A tyrosine flanked by two lysines sits in a loop of the target, a YceI family protein from Lutimonas, with phenylalanines and aspartates nearby. Facing this mix of rings and charges is an 85-residue helical minibinder. All structures and binding effects described here are predicted by computation, and none has been measured in a laboratory.

The target sequence, which may be one domain of the protein: MKNFIKKSVYATFLLFTMVVVAQEQYEAATASSKVNWKGSKPTGEHYGKVALKDGHFKVANGMIVGGEFNIDMNSIVVEDLPQDDKYNAKLVNHLKSDDFFGAATYPLAHFNVTSTEKKGDQTLIKGDLKIKEKTHSISFLADVSVSDKNLYLKTETFTIDRSKWDIKYKSQSFFSDLGDKFISDDIELSVVVEANK

The starting binder: MTEEEKQRFQQRKQDIKSDYRRQRAELRQRMAEALRQARARRGGDGDNDDDRDAMDEFDEMEDEIFDQYYEKMKKFFAEMAAAQQ

Modelled complex:
């Protein structure tokens, strides 16, 4: 009787541990993944890309349940100006300077997925974005396709407020006397991630 | 930091801001006068390349004034942070 009860307890414990769904990891293919950015001011806009250094999603039951990404801040490029235009290099260098992202001191931004939720055919992804010394929660909608070997993610266009990361150059949040010489605090982002087991 | 030190930092912050506002206002006044004089010589007609070139030059000068102000504000905040240690 007592030995049968002990075996039943072990079998029940093993059943509870087997209910834990295995998580599968999909590694970002950085060469085929894209982070598009756009900044604006009253007189126009600038746009370009920044590259992922590395990252992964964690998947359970065909659903993203986690993920971690490093963004290479030294990879920033400007696309609205020709690459041989001196103002292209000037803008790239300024974005990498201490006025903006300080890429020499902070070579990586970091994103950590904190939750996901199905929203119809899309997924609402929430996570913590670290840029420079500050971490803030962001959320965005994405189209997500998961197969046995591959994951594809494409976000809606979303915005972040650079002032939350203390990026103050020509910011209306920090300077009241800019008139029409401000740069918007909103940075528009869109992201495509291709990832593989 | 003492209250006297706080007041000195606050006054210095306001002096930096006031100097920026003055320089920007003076530059914008110079731009407006330069454009009026150029248009008076042409008979007041429309847009032309000289007006655009002049506006671009004044925009660059205004950006330089802002950049000097921004550097002064960065230095000010760094000095204030050091004084609070």
């Amino acid at each position: 009787m007592k030995n049968f009860i002990k075996k039943s307890v072990y079998a029940t414990f093993l059943l509870f541990t087997m209910v834990v769904v295995a998580q599968e990891q999909y590694e970002a293919a950085t060469a085929s993944s894209k982070v598009n950015w756009k900044g604006s001011k009253p007189t126009g806009e600038h746009y370009g890309k920044v590259a992922l250094k590395d990252g992964h999603f964690k998947v359970a039951n065909g659903m993203i349940v986690g993920g971690e990404f490093n963004i290479d801040m030294n990879s920033i490029v400007v696309e609205d100006l020709p690459q041989d235009d001196k103002y292209n290099a000037k803008l790239v260098n300024h974005l990498k300077s201490d006025d903006f992202f300080g890429a020499a001191t902070y070579p990586l931004a970091h994103f950590n997925v904190t939750s996901t939720e199905k929203k119809g055919d899309q997924t609402l992804i929430k996570g913590d974005l670290k840029i420079k010394e500050k971490t803030h929660s962001i959320s965005f909608l994405a189209d997500v396709s998961v197969s046995d070997k591959n994951l594809y993610l494409k976000t809606e266009t979303f915005t972040i407020d650079r002032s939350k990361w203390d990026i103050k150059y020509k910011s209306q949040s920090f300077f009241s006397d800019l008139g029409d010489k401000f740069i918007s605090d909103d940075i528009e982002l869109s992201v495509v991630v291709e990832a593989n087991k | 930091m003492t209250e006297e030190e706080k007041q000195r930092f606050q006054q210095r912050k306001q002096d930096i801001k006031s100097d920026y506002r003055r320089q920007r206002a003076e530059l914008r006044q110079r731009m407006a006068e330069a454009l009026r004089q150029a248009r008076a010589r042409r008979g007041g007609d429309g847009d032309n390349d000289d007006d655009r070139d002049a506006m671009d030059e004044f925009d660059e000068m205004e950006d330089e004034i802002f950049d000097q102000y921004y550097e002064k504000m960065k230095k000010f905040f760094a000095e204030m942070a050091a004084a609070q240690q």

At the outset, the binder's first helix brings Tyr20, Arg21 and Arg24 to target Asp177, and Arg28 to target Asp180. Its second helix lays Phe66, Tyr69 and Tyr70 over the patch formed by target Tyr169, Phe175 and Leu178, with charged residues around them. Each variant is built on the best design so far, the incumbent, and compared with it. Mutations are always in the binder.

Glutamate in place of Asp67 is predicted to destabilize the complex. Asp67, on the second helix, hydrogen-bonds to target Tyr169, whereas the variant has no reliable docked arrangement from which to read contacts. Glutamate keeps the charge and adds one methylene, so reach may matter here as well as chemistry. The starting design remains the incumbent.

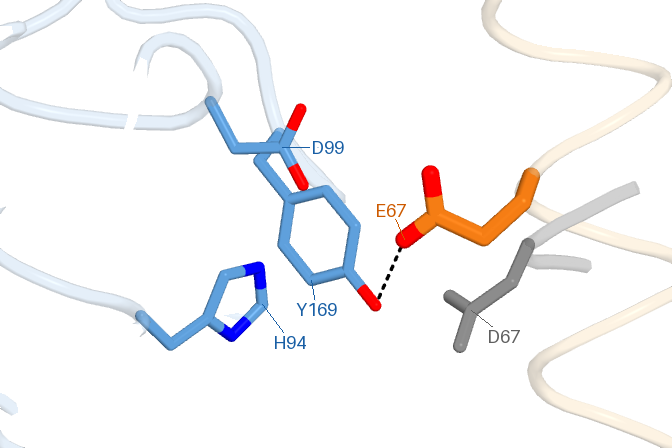
Glutamate in place of Asp67 near target His94, Asp99 and Tyr169, with the old side chain gray, the new one orange and target residues blue. In every panel, a dashed line is a polar contact in that particular model; the text counts only contacts that most of the models share.

Asparagine in place of Lys17, together with isoleucine in place of Arg24, leaves predicted stability about the same. On the first helix, Lys17 has no lasting partner, and asparagine only grazes target Asp177. Isoleucine cannot make Arg24's hydrogen bond to the Asp177 backbone and finds no substitute. That bond seems dispensable in this setting, although the mutations could offset each other. Neither is kept.

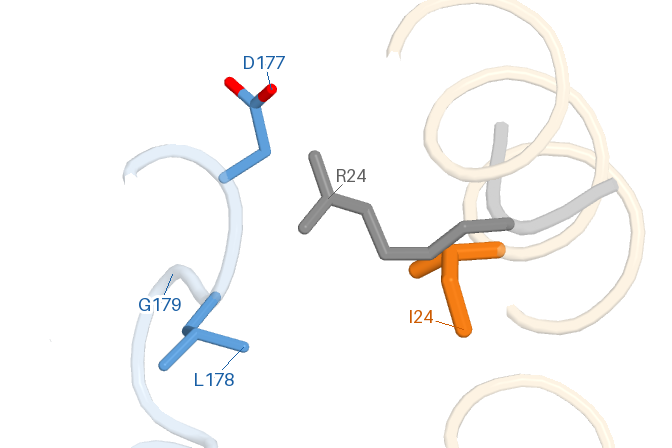
Isoleucine in place of Arg24, with target Asp177, Leu178 and Gly179.

With proline in place of Glu60 and arginine in place of Tyr70, the prediction is a greatly destabilized complex. Glu60 only brushes target Tyr87, but Tyr70 rests against target Asp99, Tyr169 and Phe175. The variant cannot be placed on the target with confidence. Proline lacks the backbone NH that a helix uses for hydrogen bonding, and arginine puts a flexible, charged chain where a ring lay. Either could be responsible, and both are discarded.

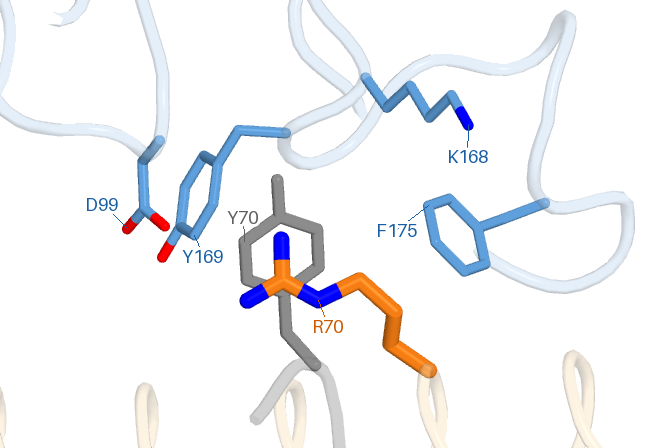
Arginine in place of Tyr70, with target Asp99, Lys168, Tyr169 and Phe175.

Aspartate in place of Arg28 is predicted to stabilize the complex greatly. This first-helix position gives up its salt bridge to target Asp180 and forms no steady contact in return. Elsewhere, binder Arg24 loses its bond to the Asp177 backbone, while binder Glu62 gains a salt bridge to target Lys170. The helices may settle into a better position, or the extra negative charge may suit the nearby lysines, but the contacts do not fully explain so large a gain. A salt bridge in a model is evidently no proof that a residue is the best choice. This variant becomes the incumbent.

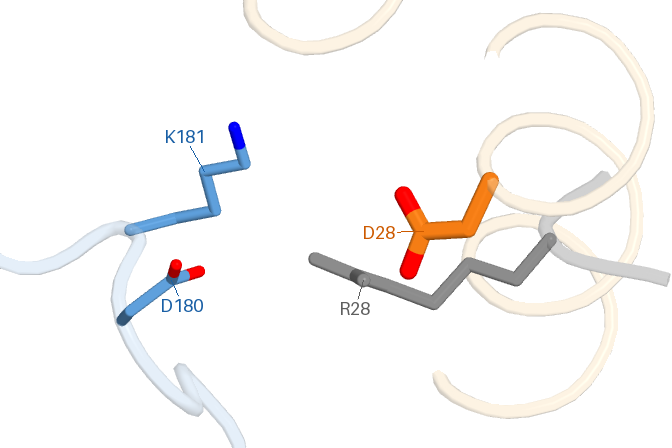
Aspartate in place of Arg28, with target Asp180 and Lys181.

Isoleucine in place of Glu62 is predicted to destabilize the complex severely. In the incumbent, this second-helix glutamate pairs with target Lys170 and lies against target Lys181. Isoleucine keeps the packing but cannot make the salt bridge. The outcome comes despite binder Lys74 regaining a salt bridge to target Asp99, and binder Asp67 no longer crowding that like charge. A carboxylate beside these two lysines appears to be worth much more than a hydrophobic surface, and Glu62 stays.

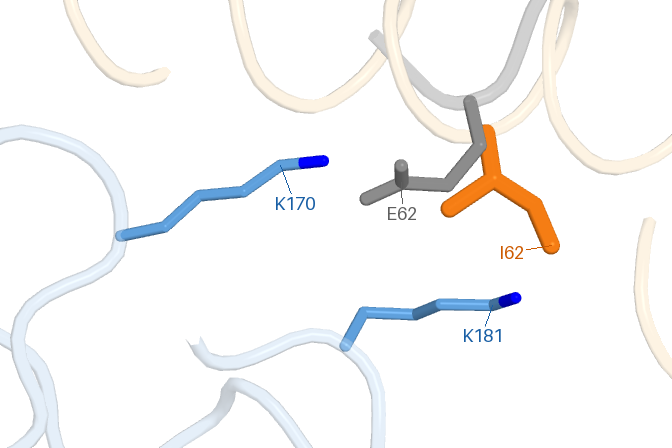
Isoleucine in place of Glu62, with target Lys170 and Lys181.

Alanine in place of Gln29, combined with tyrosine in place of Met73, is predicted to stabilize the complex. Position 29, on the first helix, has no steady target contact either way. On the second helix, Met73 touches target Phe175, and tyrosine keeps that contact while extending to target Lys168. Binder Lys74 also forms its salt bridge with target Asp99. A broad ring can cover both a phenyl group and a lysine's hydrocarbon stem, making tyrosine the likelier contributor, but alanine favors helices and may help too. Both mutations pass into the new incumbent.

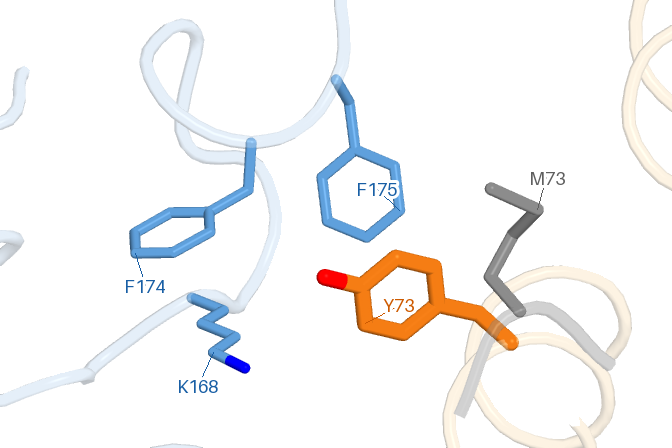
Tyrosine in place of Met73, with target Lys168, Phe174 and Phe175.

Predicted stability is essentially unchanged by glutamate in place of Gln14 and alanine in place of Asp15. Neither first-helix position engages the target steadily, before or after. The pair also moves a negative charge by one residue without altering the total, so there is little for the target to sense. The incumbent stands.

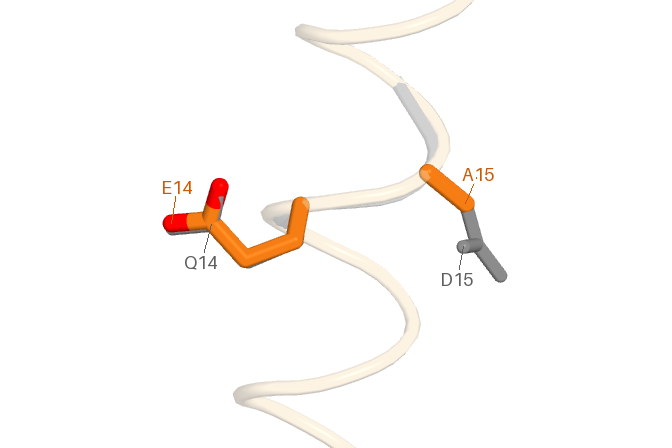
Glutamate in place of Gln14 and alanine in place of Asp15, with no target residue close enough to be drawn.

Tyrosine in place of Asp67, along with methionine in place of Tyr70, is predicted to destabilize the complex greatly. Position 67 loses its hydrogen bond and packing with target Tyr169 and merely skims Asp99. Where Tyr70 spans target Asp99, Lys168, Tyr169 and Phe175, methionine retains only Phe175. Binder Tyr73 also leaves Lys168, and binder Glu60 loses a hydrogen bond to target Tyr87. New contacts, from binder Lys17 to target Ser176 and Asp177 and from binder Arg52 to target Asp85, do not compensate. Both mutations withdraw a partner from Tyr169, a plausible cause, though their shares cannot be separated. Neither is retained.

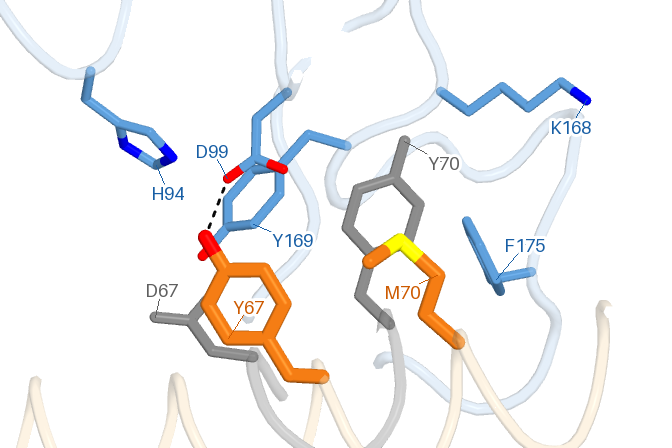
Tyrosine in place of Asp67 and methionine in place of Tyr70, with target His94, Asp99, Lys168, Tyr169 and Phe175.

The variant with glutamate in place of Lys17 and lysine in place of Arg24 is predicted to destabilize the complex. In this incumbent, Arg24 hydrogen-bonds to the backbone of target Leu178 and leans on Lys181, whereas lysine makes only glancing contact with Asp177 and Leu178. Position 17 loses its faint touch on Asp177, binder Tyr20 comes away from the same residue, and the Glu60 bond to target Tyr87 disappears. Glutamate may be repelled by Asp177, or arginine's broad guanidinium group may be missed. Since an earlier pair removed Arg24 without a net cost, the arginine cannot be called essential. The incumbent is unchanged.

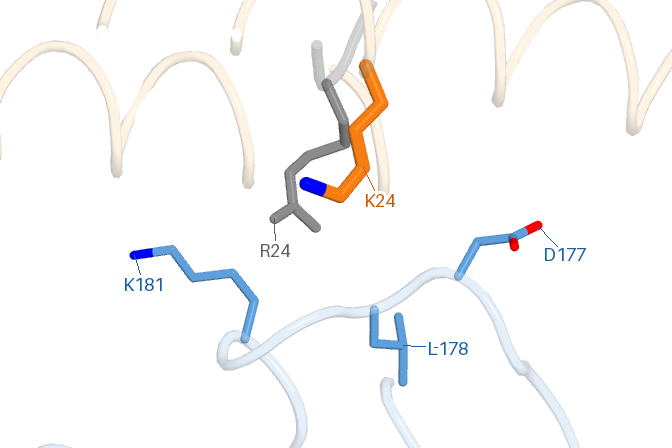
Lysine in place of Arg24, with target Asp177, Leu178 and Lys181.

Serine in place of Asp56 and asparagine in place of Asp63 together have no appreciable effect on predicted stability. Position 56 makes no steady contact in either form. Further along the second helix, Asp63's salt bridge to target Lys170 becomes a hydrogen bond. Asparagine has nearly the same shape, and its amide oxygen can still accept a bond from lysine. The pair is not adopted.

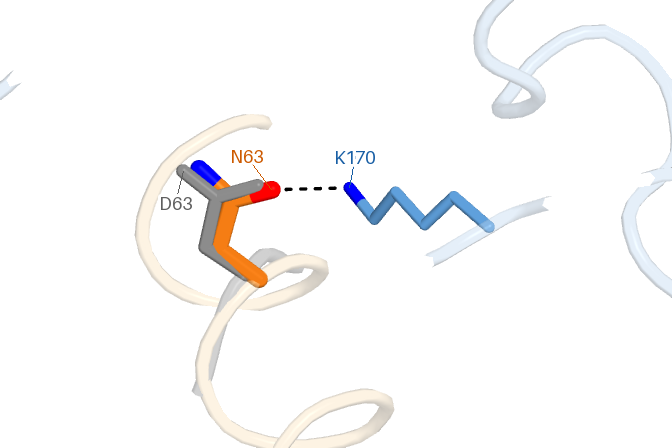
Asparagine in place of Asp63, with target Lys170.

Histidine in place of Tyr73 is predicted to destabilize the complex markedly. The smaller, more polar ring holds neither target Lys168 nor Phe175. Binder Tyr70 also loses Lys168, Arg24 leaves target Lys181, and Glu60 releases target Tyr87. Binder Phe77 meets target Phe174 and Phe175, and Lys17 bonds to target Ser176, without making up the difference. Methionine and tyrosine both reach Phe175, suggesting that position 73 needs length and nonpolar surface more than it needs a ring as such. Tyr73 is kept.

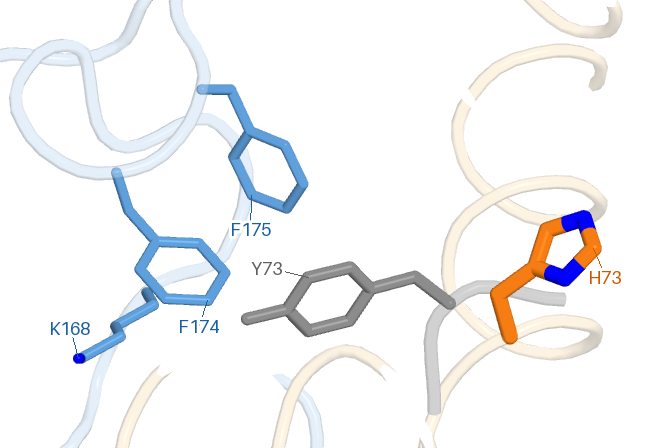
Histidine in place of Tyr73, with target Lys168, Phe174 and Phe175.

A large destabilization of the complex is predicted for valine in place of Tyr69. The tyrosine lies against target Phe175, and valine appears too short to reach it. Binder Tyr70 gains a hydrogen bond to the backbone of target Tyr169, but Tyr20 and Arg21 stop packing against target Asp177. Tyr69 may therefore help seat the first helix as well as its own. Valine's branching close to the backbone also suits helices poorly. The mutation is dropped.

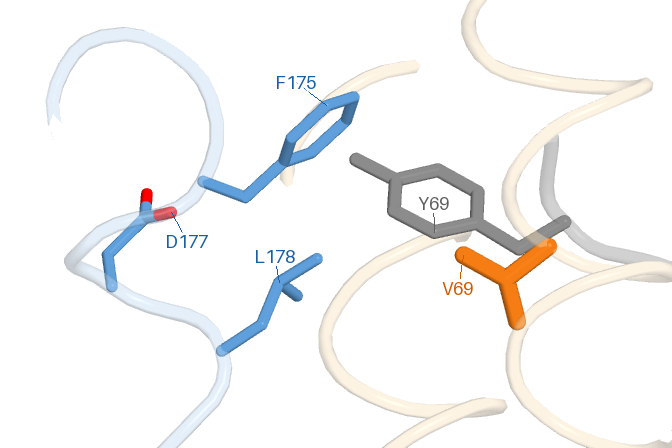
Valine in place of Tyr69, with target Phe175, Asp177 and Leu178.

Glutamine in place of Glu60 is predicted neither to stabilize nor to destabilize the complex noticeably. The hydrogen bond to target Tyr87 vanishes, and nothing replaces it. Bonds at an interface's edge compete with water and often contribute little. This also suggests that losing this bond is not what harms the earlier variants that lack it. The incumbent keeps Glu60.

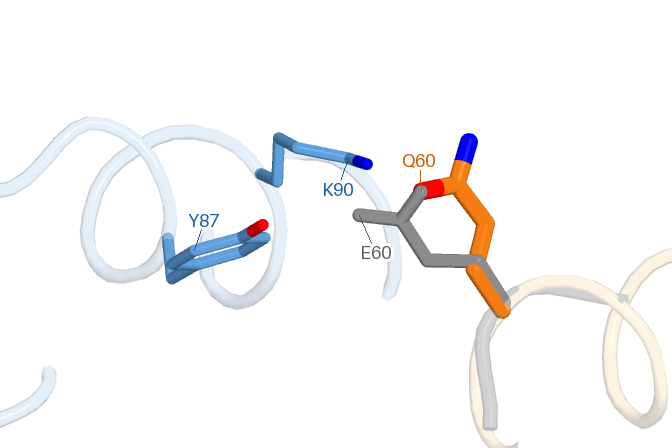
Glutamine in place of Glu60, with target Tyr87 and Lys90.

Leucine in place of Asp67 is predicted to destabilize the complex. It removes a negative charge close to target Asp99, which it only grazes, but forfeits both the hydrogen bond and the packing with target Tyr169. Taken with the glutamate result, this implies that a short polar side chain fitted to Tyr169 outweighs the nearby repulsion. Asp67 remains.

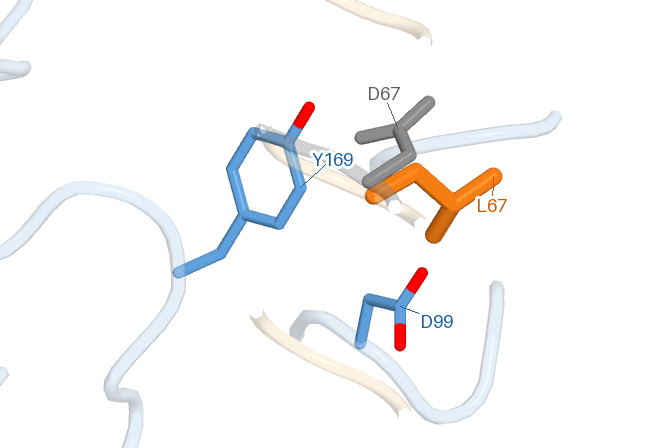
Leucine in place of Asp67, with target Asp99 and Tyr169.

Asparagine in place of Asp63, now on its own, leaves the predicted stability of the complex about level. Again a hydrogen bond to target Lys170 replaces the salt bridge. The charge here seems optional, perhaps because binder Glu62 already supplies one to that lysine. The incumbent holds.

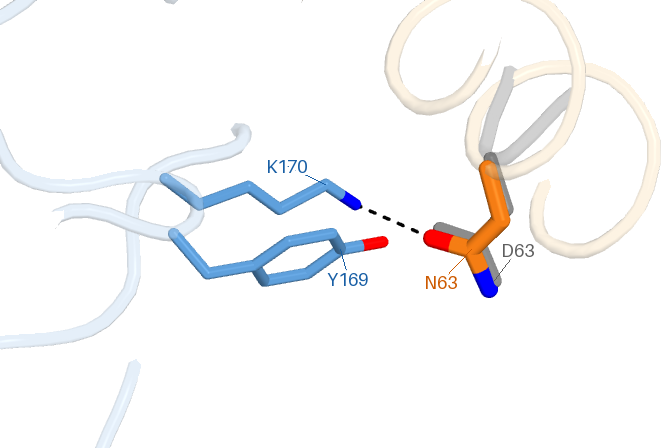
Asparagine in place of Asp63, with target Tyr169 and Lys170.

Asparagine in place of both Asp59 and Asp63 makes no clear difference to predicted stability. Position 59 barely reaches target Lys181 as acid or amide, position 63 hydrogen-bonds to target Lys170, and binder Glu60 loses its bond to target Tyr87. Removing two negative charges is tolerated, which argues that where a charge sits matters more than the total. Neither mutation is carried forward.

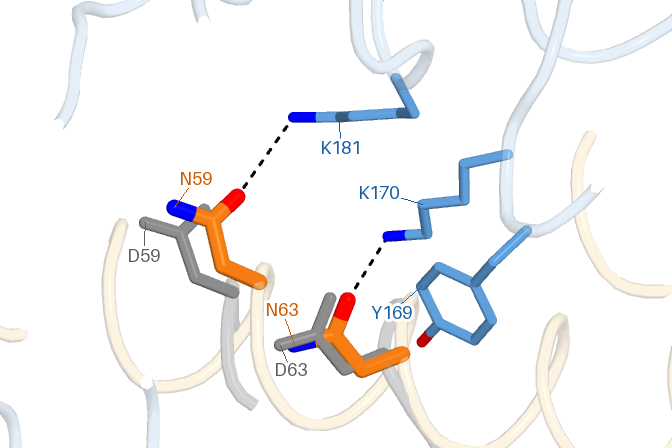
Asparagine in place of Asp59 and Asp63, with target Tyr169, Lys170 and Lys181.

The best design overall carries aspartate in place of Arg28, alanine in place of Gln29 and tyrosine in place of Met73. Its interface is modelled with confidence, and it is predicted to form a far more stable complex than the starting binder.

Its sequence: MTEEEKQRFQQRKQDIKSDYRRQRAELDARMAEALRQARARRGGDGDNDDDRDAMDEFDEMEDEIFDQYYEKYKKFFAEMAAAQQ

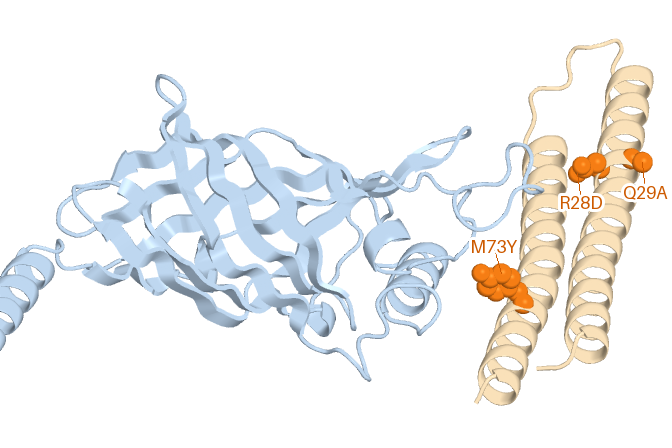
The whole final complex, with the target pale blue, the binder pale orange and side chains that differ from the start as orange spheres.

The predictions favor a binder whose second helix covers target Tyr169 and Phe175 with large side chains. Tyrosine suits positions 69 and 73, where valine and histidine, respectively, lose contact. Phe66 and Tyr70 complete the patch, though Phe66 is untested and Tyr70 is changed only alongside other mutations. Position 67 favors aspartate, bonded to target Tyr169, over a longer or nonpolar residue. Position 62 favors glutamate, paired with target Lys170, while position 63 accepts an acid or an amide and positions 59 and 60 tolerate amides.

On the first helix, Tyr20, Arg21 and Arg24 meet the target loop around Asp177, with their individual worth unresolved, and position 28 favors aspartate over arginine despite the lost salt bridge. The predictions argue against shrinking the side chains around target Phe175, making position 62 hydrophobic, or giving up the contact with target Tyr169 to relieve a neighboring like charge.